Helical minibinder variants against a DUF2118 domain-containing protein

The target site on the DUF2118 domain-containing protein poses a mixed chemical problem. Its strands present a greasy patch of alanine, valine, leucine and isoleucine, but a tyrosine, an arginine and a lysine interrupt that patch, and the neighbouring loops add two glutamates, a second tyrosine and exposed backbone. A binder must therefore bury hydrophobic side chains while also answering scattered charges of both signs. The starting design was a 63-residue minibinder that met the site with two helices. Structures and outcomes alike were computed, not measured: each effect on binding was inferred from how a structure prediction model scored the interface.

Target sequence: MVEPRDRRNPYLIPRLYIEGIKGDEYLVESGEGVYKRSKSCPSGSRCYGKAIYGVELDSILDLLEKKVKRSFIVEPGDKPGEGILVESGVHAEPIPVSGKRAVIEVLEGDEVKEGDVLGLIVTGKYELRKVRSHVDGIVVYIYSSPMGPPDENIVFIVPRDQVKRIKIEE

Starting binder sequence: MSYRWRRAYYEWLRRFMKLFEEEIRELRELRKHLDKKEYERFEERFKAMMMRKFRKLMSILRQ

The two are predicted to dock like this:
């Protein structure tokens, strides 16, 4: 059996859930590594409130200290029911992919090794350059600024052993 | 959906469509400077990222 190539759909945005925020939907732990969707946060439970992916940056990630500020779960849009949980305090390496134009070639949940291409940029002199990771880890968040030259993107990579892969049940 | 959200959505959609057309035109200009394979690789992801930005903005407007 030839191992099929993992196909990712880059057109779909993830769902984002942040510990301790209010929302109209929550993820609540129901077992070891298993989470359930709920309309409410039960009293005394550790809940992750739904947020809009890609809008939150400073509230969950510290660019200067390179750390996760608040625990969060990312559920890739093309992998429903499969979440990526990172805890507050873990290291998150921010890697800019910025230029006159720029595109990202990785998606949330991807494992990368040092030297792997994260994206492509076009310089002001119309030169195409690859942006490569200088670390190993899991892509946990991709921030993109509003449209406009220059394009500004940040890929956040967390060490593999600091990422929890969880199941999200309906 | 409230009246305020519907109006904001319409105004945003109109602006997005104008920007999208301009971005596609700029991509065609880049094609003149990049070799064919490089351009095709870039264009493929650019379209996906534009759609992700659109979906993100739609999510904001629904709030």
């Amino acid at each position: 059996m030839v191992e099929p190539r993992d196909r990712r759909n880059p057109y779909l945005i993830p769902r984002l859930y942040i510990e301790g925020i209010k929302g109209d939907e929550y993820l609540v732990e129901s077992g070891e590594g298993v989470y359930k969707r709920s309309k409410s946060c039960p009293s005394g439970s550790r809940c992750y409130g739904k947020a809009i992916y890609g809008v939150e940056l400073d509230s969950i990630l510290d660019l200067l200290e390179k750390k996760v500020k608040r625990s969060f779960i990312v559920e890739p849009g093309d992998k429903p029911g499969e979440g990526i949980l990172v805890e507050s305090g873990v290291h998150a390496e921010p890697i800019p992919v910025s230029g006159k134009r720029a595109v990202i070639e990785v998606l949330e949940g991807d494992e990368v090794k040092e030297g792997d291409v994260l994206g492509l940029i076009v310089t002001g002199k119309y030169e195409l350059r690859k942006v490569r990771s200088h670390v190993d880890g899991i892509v946990v968040y991709i921030y993109s600024s509003p449209m406009g030259p220059p394009d500004e993107n940040i890929v956040f990579i967390v060490p593999r052993d600091q990422v929890k892969r969880i199941k999200i049940e309906e | 959906m409230s009246y305020r959200w519907r109006r904001a959505y319409y105004e945003w959609l109109r602006r997005f469509m104008k920007l999208f057309e301009e971005e596609i035109r700029e991509l065609r200009e880049l094609r003149k400077h990049l070799d064919k394979k490089e351009y095709e690789r870039f264009e493929e992801r650019f379209k996906a990222m534009m759609m992700r930005k659109f979906r993100k903005l739609m999510s904001i407007l629904r709030q």

In the starting design, helix 1 of the binder placed Glu23 in a salt bridge with target Arg101, and Leu30 and His33 against target Tyr126. Helix 2 laid Phe42 across the greasy strands, while Arg41 and Arg45 met target Glu105. Farther along, Ile60 reached target Ile52 and Val55. Each variant below carried its changes on the running best, which at the outset was this design.

The first variant carried p.Ala48Glu in the binder and was likely on par with the running best, which stayed as it was. Ala48, on helix 2, touched target Pro10 and Tyr11, and Glu48 kept both contacts. Binder Arg45 gained a salt bridge with target Glu105 but also came near the like charge of target Arg5, so gain and cost may roughly have cancelled.

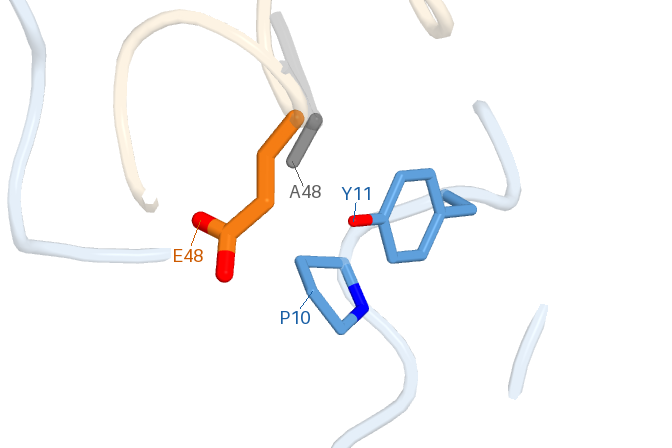
Close-up of p.Ala48Glu with target Pro10 and Tyr11; the old side chain is gray, the new one orange and the target blue. These views use one predicted model apiece and draw its polar contacts as dashes; the discussion ignores those that don't recur across predictions.

Relative to the running best, p.Glu23Pro/p.Leu34Gln was predicted to weaken the association with the target severely, and it was not carried forward. Pro23 still touched target Arg101 but lost the salt bridge. In the loop between the helices, Gln34 hydrogen-bonded to the backbone of target Tyr126 and lay against Leu128, while binder Glu38 lost its contact with Leu128. Gln34 may have suited greasy Leu128 poorly, but the two changes were not separated.

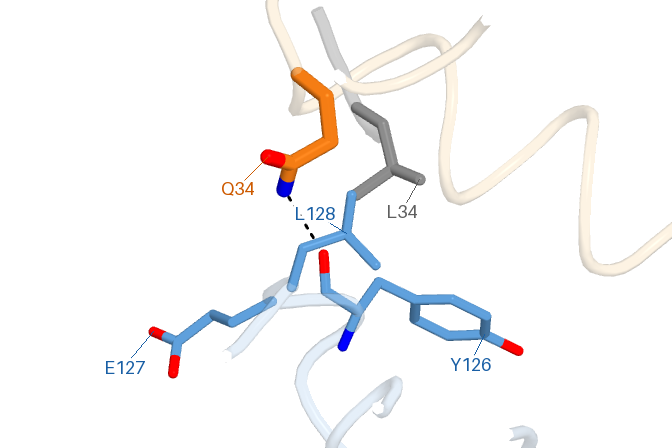
Close-up of p.Leu34Gln with target Tyr126, Glu127 and Leu128.

With p.Arg55Met/p.Ile60Val in place, the binder plausibly bound the target the same, and the running best was retained. Both residues lie late in helix 2. Arg55 had made only marginal contact with target Tyr11, Leu12 and Ile13, and Met55 kept only a trace of it, at Ile13. Val60 sat more loosely than Ile60 against target Ile52 and Val55. Valine is only slightly smaller than isoleucine, which may be why little changed.

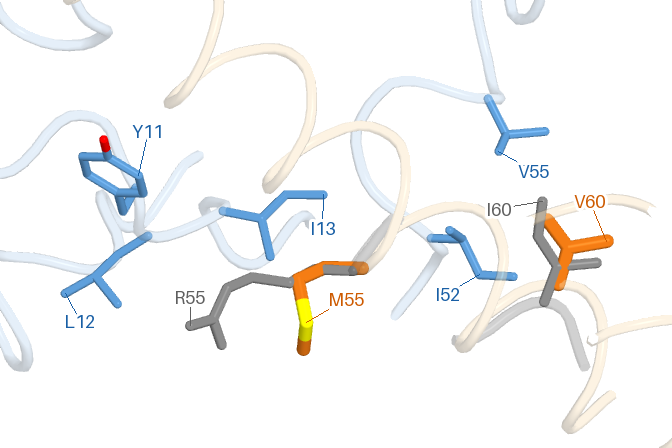
Close-up of p.Ile60Val and p.Arg55Met with target Tyr11, Leu12, Ile13, Ile52 and Val55.

The next variant, p.Glu26Asp/p.Leu30Ile in the binder, was likely a better binder than the running best and replaced it. Glu26, on helix 1, had hardly met target Lys100 and Arg101; Asp26 formed a salt bridge with Arg101. Ile30 kept Leu30's contacts with target Val122 and Tyr126 and added Arg101. The new charge pairing plausibly helped, although the share of each change is unknown. Binder Phe42 lost its contact with target Leu128, and Leu19 gained one with Met147.

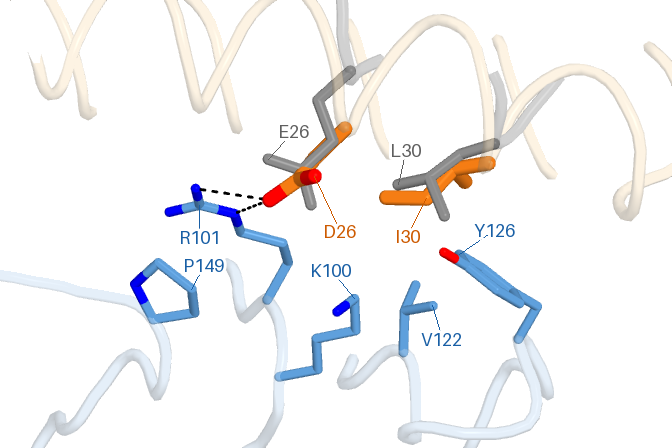
Close-up of p.Leu30Ile and p.Glu26Asp with target Lys100, Arg101, Val122, Tyr126 and Pro149.

Relative to this new running best, p.Glu23Thr/p.Glu29Arg was predicted to weaken the association with the target severely, and it was set aside. Thr23 exchanged the salt bridge with target Arg101 for a hydrogen bond. Arg29 stayed against target Tyr126 and hydrogen-bonded to it, as did Asp26. However, binder Ile30 and His33 both lost their contacts with Tyr126, and Glu38 lost Leu128. That lost packing may explain part of the fall, whichever change caused it.

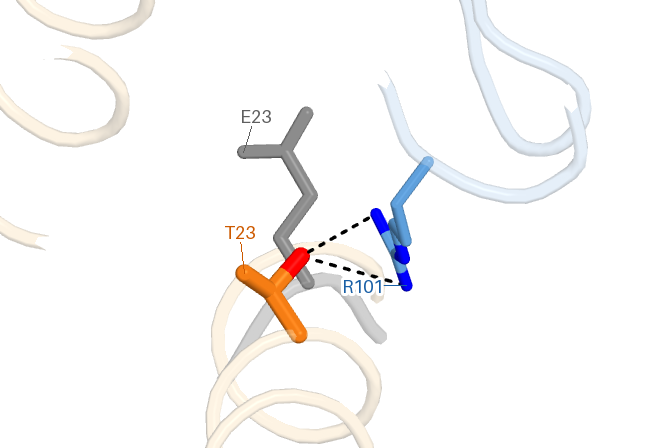
Close-up of p.Glu23Thr with target Arg101.

With p.Glu23Asp/p.Glu29Phe in place, the binder plausibly bound the target much worse, and the running best stood. Asp23 kept the salt bridge with target Arg101, so loss of that pairing cannot be the reason. Phe29 touched target Val122 as well as Tyr126, but binder Ile30 lost Arg101 and Tyr126, and Leu19 lost Met147. The bulkier aromatic ring may have displaced its neighbours. New polar contacts, including a salt bridge from Asp26 to target Lys100, did not make up the difference.

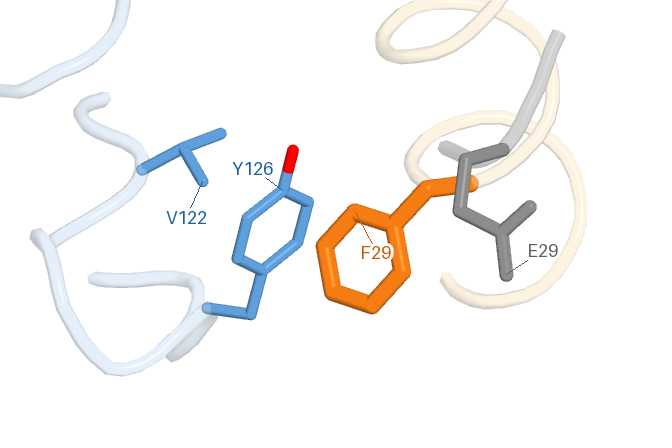
Close-up of p.Glu29Phe with target Val122 and Tyr126, the old binder laid onto the new pose.

The variant p.Glu38Lys/p.Arg45Phe in the binder was likely a far poorer binder than the running best, which was kept. On helix 2, Glu38 had rested on target Leu128, and Arg45 on Pro10, Val103 and Glu105. The model did not settle on a reliable placement for the altered binder, so its new contacts cannot be read. Phenylalanine cannot offer a positive charge to Glu105, a possible but unisolated cause.

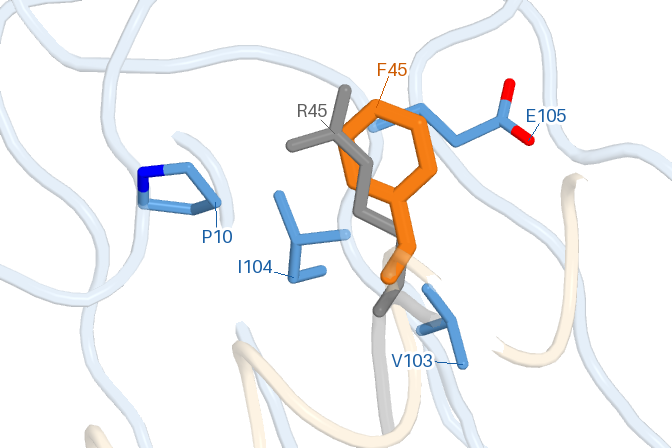
Close-up of p.Arg45Phe with target Pro10, Val103, Ile104 and Glu105.

Relative to the running best, p.Glu29Gln/p.Arg45Leu was predicted to weaken the association with the target, and it was not adopted. Gln29 remained against target Tyr126. Leu45 kept Val103 and Glu105 but lost Pro10, and binder Arg41 and Phe42 lost contacts with Glu105 and Ala102. Arg52 gained hydrogen bonds to the backbone of target Pro10 and Leu12. Leucine, too, lacks the charge to answer Glu105, which may have mattered, though Gln29 could have contributed.

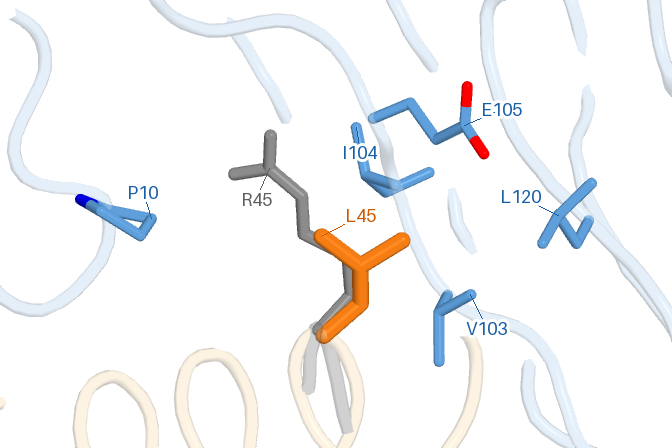
Close-up of p.Arg45Leu with target Pro10, Val103, Ile104, Glu105 and Leu120.

With p.Ala48Glu in place, now on the improved background, the binder plausibly bound the target the same, and the running best did not change. Glu48 kept target Pro10 and Tyr11 and gained a salt bridge with Arg5. Binder Arg45 again paired with Glu105 while lying close to Arg5, whose like charge may have offset the gain. Arg41 lost packing against Glu105, and Phe42 lost Ala102.

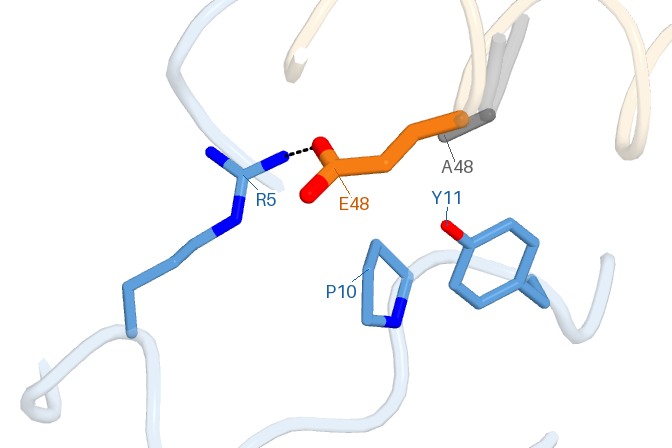
Close-up of p.Ala48Glu with target Arg5, Pro10 and Tyr11.

The variant p.Phe42Asn/p.Ile60Glu in the binder was likely a far poorer binder than the running best, which remained in force. Phe42 had covered target Arg101, Ala102, Val103, Leu120 and Val122, and Ile60 had met Ile52 and Val55. No dependable placement was predicted for the replacements. Both put polar groups where greasy ones had faced mostly hydrophobic residues, a likely reason for the loss, but their shares cannot be told apart.

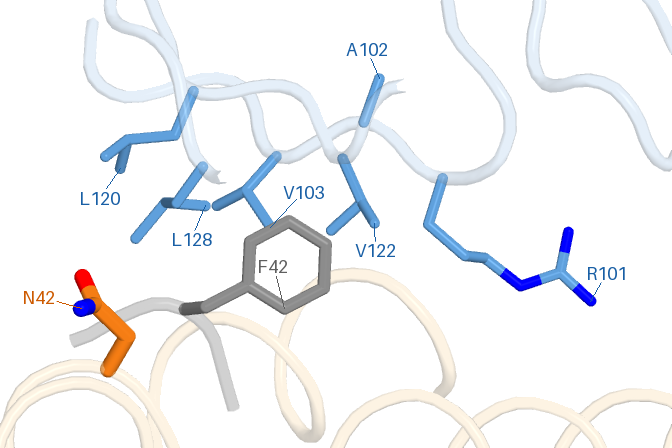
Close-up of p.Phe42Asn with target Arg101, Ala102, Val103, Leu120, Val122 and Leu128.

Relative to the running best, p.Glu29Phe/p.Lys47Arg was predicted to weaken the association with the target severely, and it was discarded. Phe29 again reached target Val122 and Tyr126, and again binder Ile30 lost Arg101 and Tyr126 while Leu19 lost Met147. Arg47, on helix 2, met target Tyr11 more fully than Lys47 had. The repeated losses around Phe29 suggest that its bulk was poorly accommodated, though it was never tested alone.

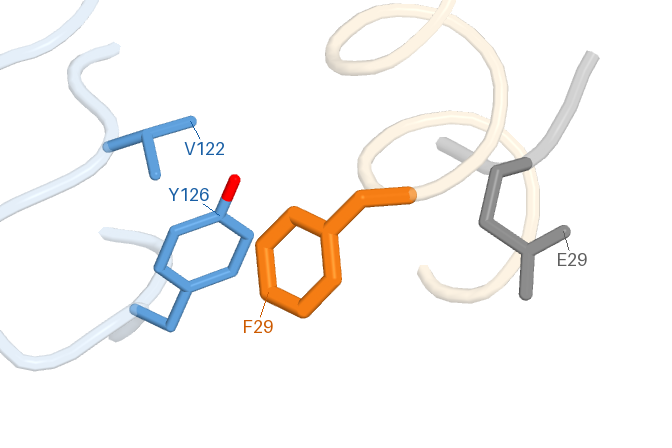
Close-up of p.Glu29Phe with target Val122 and Tyr126, the old binder laid onto the new pose.

With p.His33Ile/p.Arg41Ile in place, the binder plausibly bound the target much worse, and the running best was kept. Ile33 still lay against target Tyr126. Ile41 held no lasting contact, whereas Arg41 had touched Leu120 and formed a salt bridge with Glu105, despite the like charge of nearby Lys130. An uncharged side chain cannot replace that pairing, which may explain much of the fall, but the His33 change came with it.

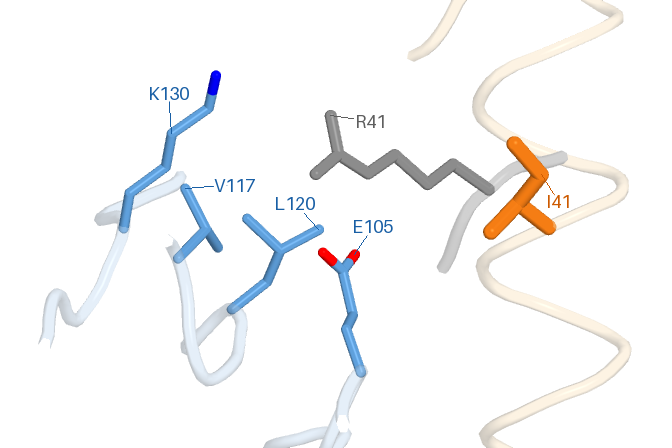
Close-up of p.Arg41Ile with target Glu105, Val117, Leu120 and Lys130.

The variant p.Glu23Trp/p.Lys56Arg in the binder was likely on par with the running best, which was not replaced. Trp23 made only slight contact with target Arg101 and lost the salt bridge. Arg56, late in helix 2, exchanged Lys56's contact with target Tyr53 for packing against Gly54 and Val55 and hydrogen bonds to the backbone of Gly54, Ser144 and Ser145. These gains may have compensated for the lost charge pair.

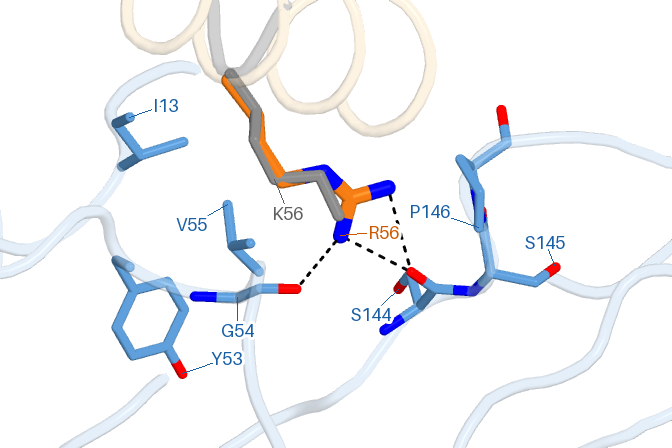
Close-up of p.Lys56Arg with target Ile13, Tyr53, Gly54, Val55, Ser144, Ser145 and Pro146.

Relative to the running best, p.Leu19Met was not predicted to alter the association with the target, and it was not carried forward. Leu19, on helix 1, touched target Met147, and Met19 did the same. The two side chains are both hydrophobic and similar in size, which fits the result.

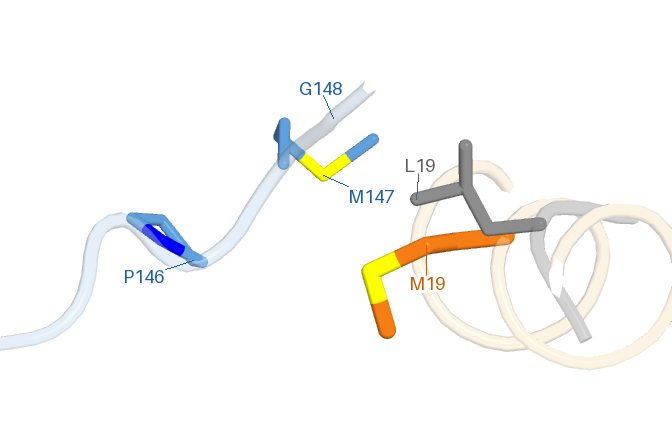
Close-up of p.Leu19Met with target Pro146, Met147 and Gly148.

With p.Ala48Glu/p.Lys56Ile in place, the binder plausibly bound the target the same, and the running best held its position. Glu48 kept target Pro10 and Tyr11, while Ile56 left Tyr53 for Ile13. Binder Arg55 gained Tyr11, but Arg41, Phe42 and Ser59 lost contacts with Glu105, Ala102 and Ile52 respectively. Small gains and losses may have balanced.

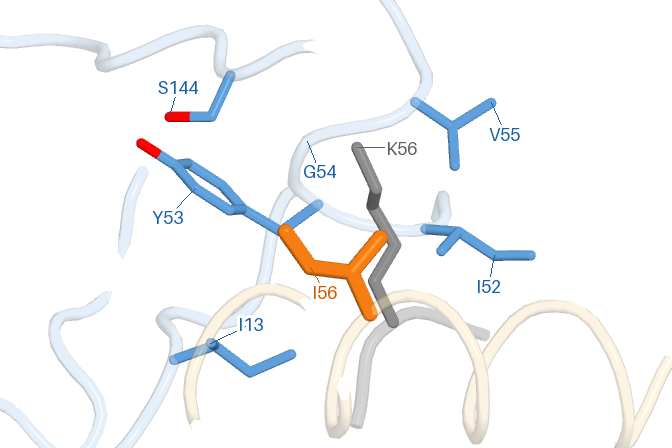
Close-up of p.Lys56Ile with target Ile13, Ile52, Tyr53, Gly54, Val55 and Ser144.

The variant p.Glu29Lys/p.Met49Leu in the binder was likely a far poorer binder than the running best, which was retained. Glu29 had lain against target Tyr126, and Met49, on helix 2, against Val103 and Ile104. The altered binder received no trustworthy placement, so the contacts explain nothing here. Lys29 reversed a charge while Leu49 stayed hydrophobic, which makes the former the more obvious suspect but does not prove it.

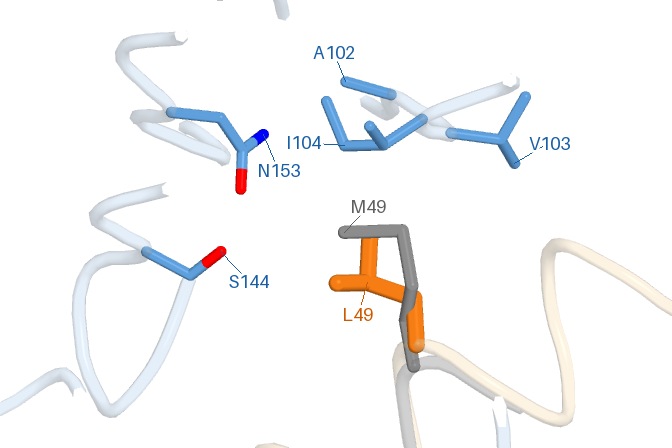
Close-up of p.Met49Leu with target Ala102, Val103, Ile104, Ser144 and Asn153.

Relative to the running best, p.Lys56Thr was predicted to strengthen the association with the target, and it became the new running best. Thr56 only grazed target Ile13, Ile52, Tyr53 and Val55, where Lys56 had rested on Tyr53. Binder Arg52 gained a contact with Leu12. Threonine is smaller and uncharged, but the contacts do not clearly explain the improvement.

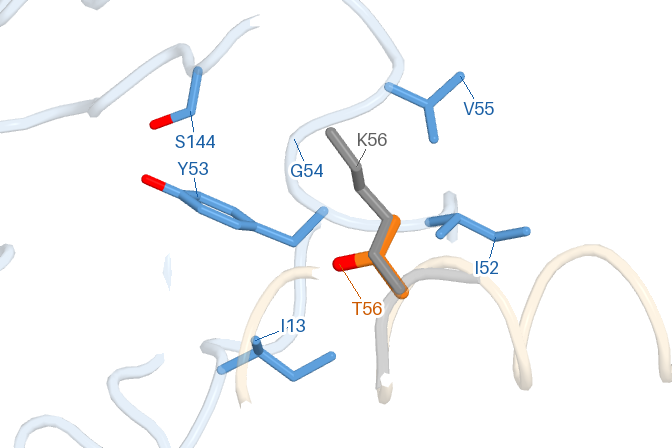
Close-up of p.Lys56Thr with target Ile13, Ile52, Tyr53, Gly54, Val55 and Ser144.

With p.His33Phe in place, the binder plausibly bound the target worse, and the running best was left unchanged. Phe33 still lay against target Tyr126, as His33 had, while binder Arg52 lost Leu12. Phenylalanine is aromatic like histidine but lacks its polar nitrogens, which may matter here, although the listed contacts do not show how.

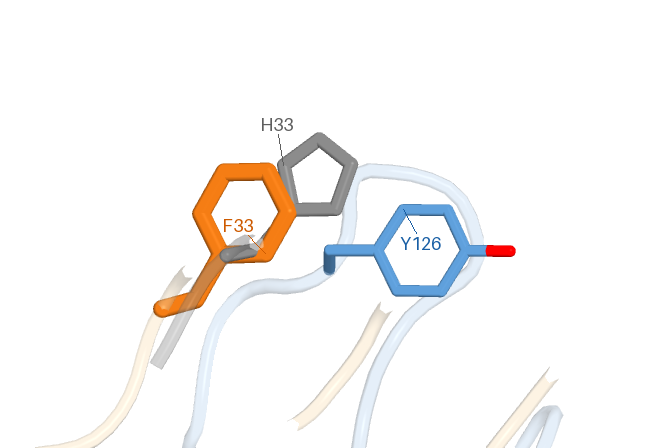
Close-up of p.His33Phe with target Tyr126.

The overall best was therefore the design carrying p.Glu26Asp/p.Leu30Ile/p.Lys56Thr, predicted to be a far better binder than the starting design.

Final binder sequence: MSYRWRRAYYEWLRRFMKLFEEEIRDLREIRKHLDKKEYERFEERFKAMMMRKFRTLMSILRQ

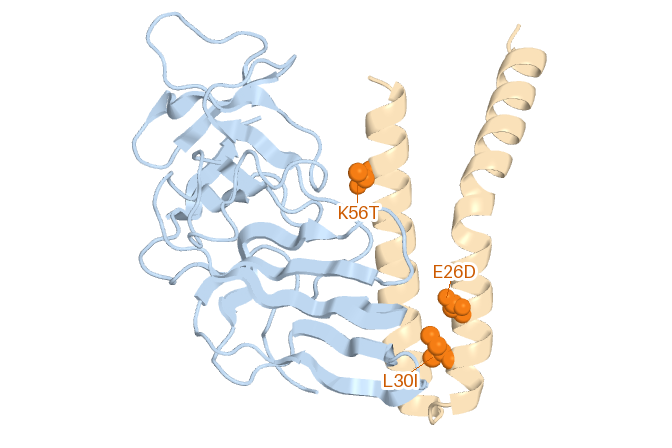
The whole final complex, with the target in pale blue, the binder in pale orange and the side chains that differ from the start as orange spheres.

Taken together, the predictions favor a binder that meets this target with greasy side chains at the centre and well-placed charges around them. In the final model, Phe42 covers target Ala102, Val103, Leu120 and Val122, with Phe46 and Met49 beside it, and Ile30 fills the space by Arg101, Val122 and Tyr126. Position 42 appears to need a large hydrophobic group, and position 60 a modest one: valine was tolerated there alongside a second change, whereas glutamate was part of a variant that failed badly.

Negative charge near target Arg101 is favored, as supplied by Glu23 and Asp26, though the tie with Trp23 warns that the pairing at position 23 may be replaceable. Positive charge is favored at positions 41 and 45, facing Glu105; every variant that removed either arginine was predicted to be worse, always alongside another change. Glu29 is best left alone, since arginine, phenylalanine, glutamine and lysine all appeared in losing variants, again never singly. His33 also seems worth keeping, as phenylalanine alone was predicted to cost affinity.

Other positions look more forgiving. Position 48 accepted glutamate without predicted gain, and position 19 accepted methionine. At position 56, small, uncharged threonine was favored, while arginine and isoleucine, each tested with a partner, brought no advantage. The main things to avoid are polar groups against the greasy strands, loss of the arginines facing Glu105, and bulk beside Tyr126 that disturbs Ile30.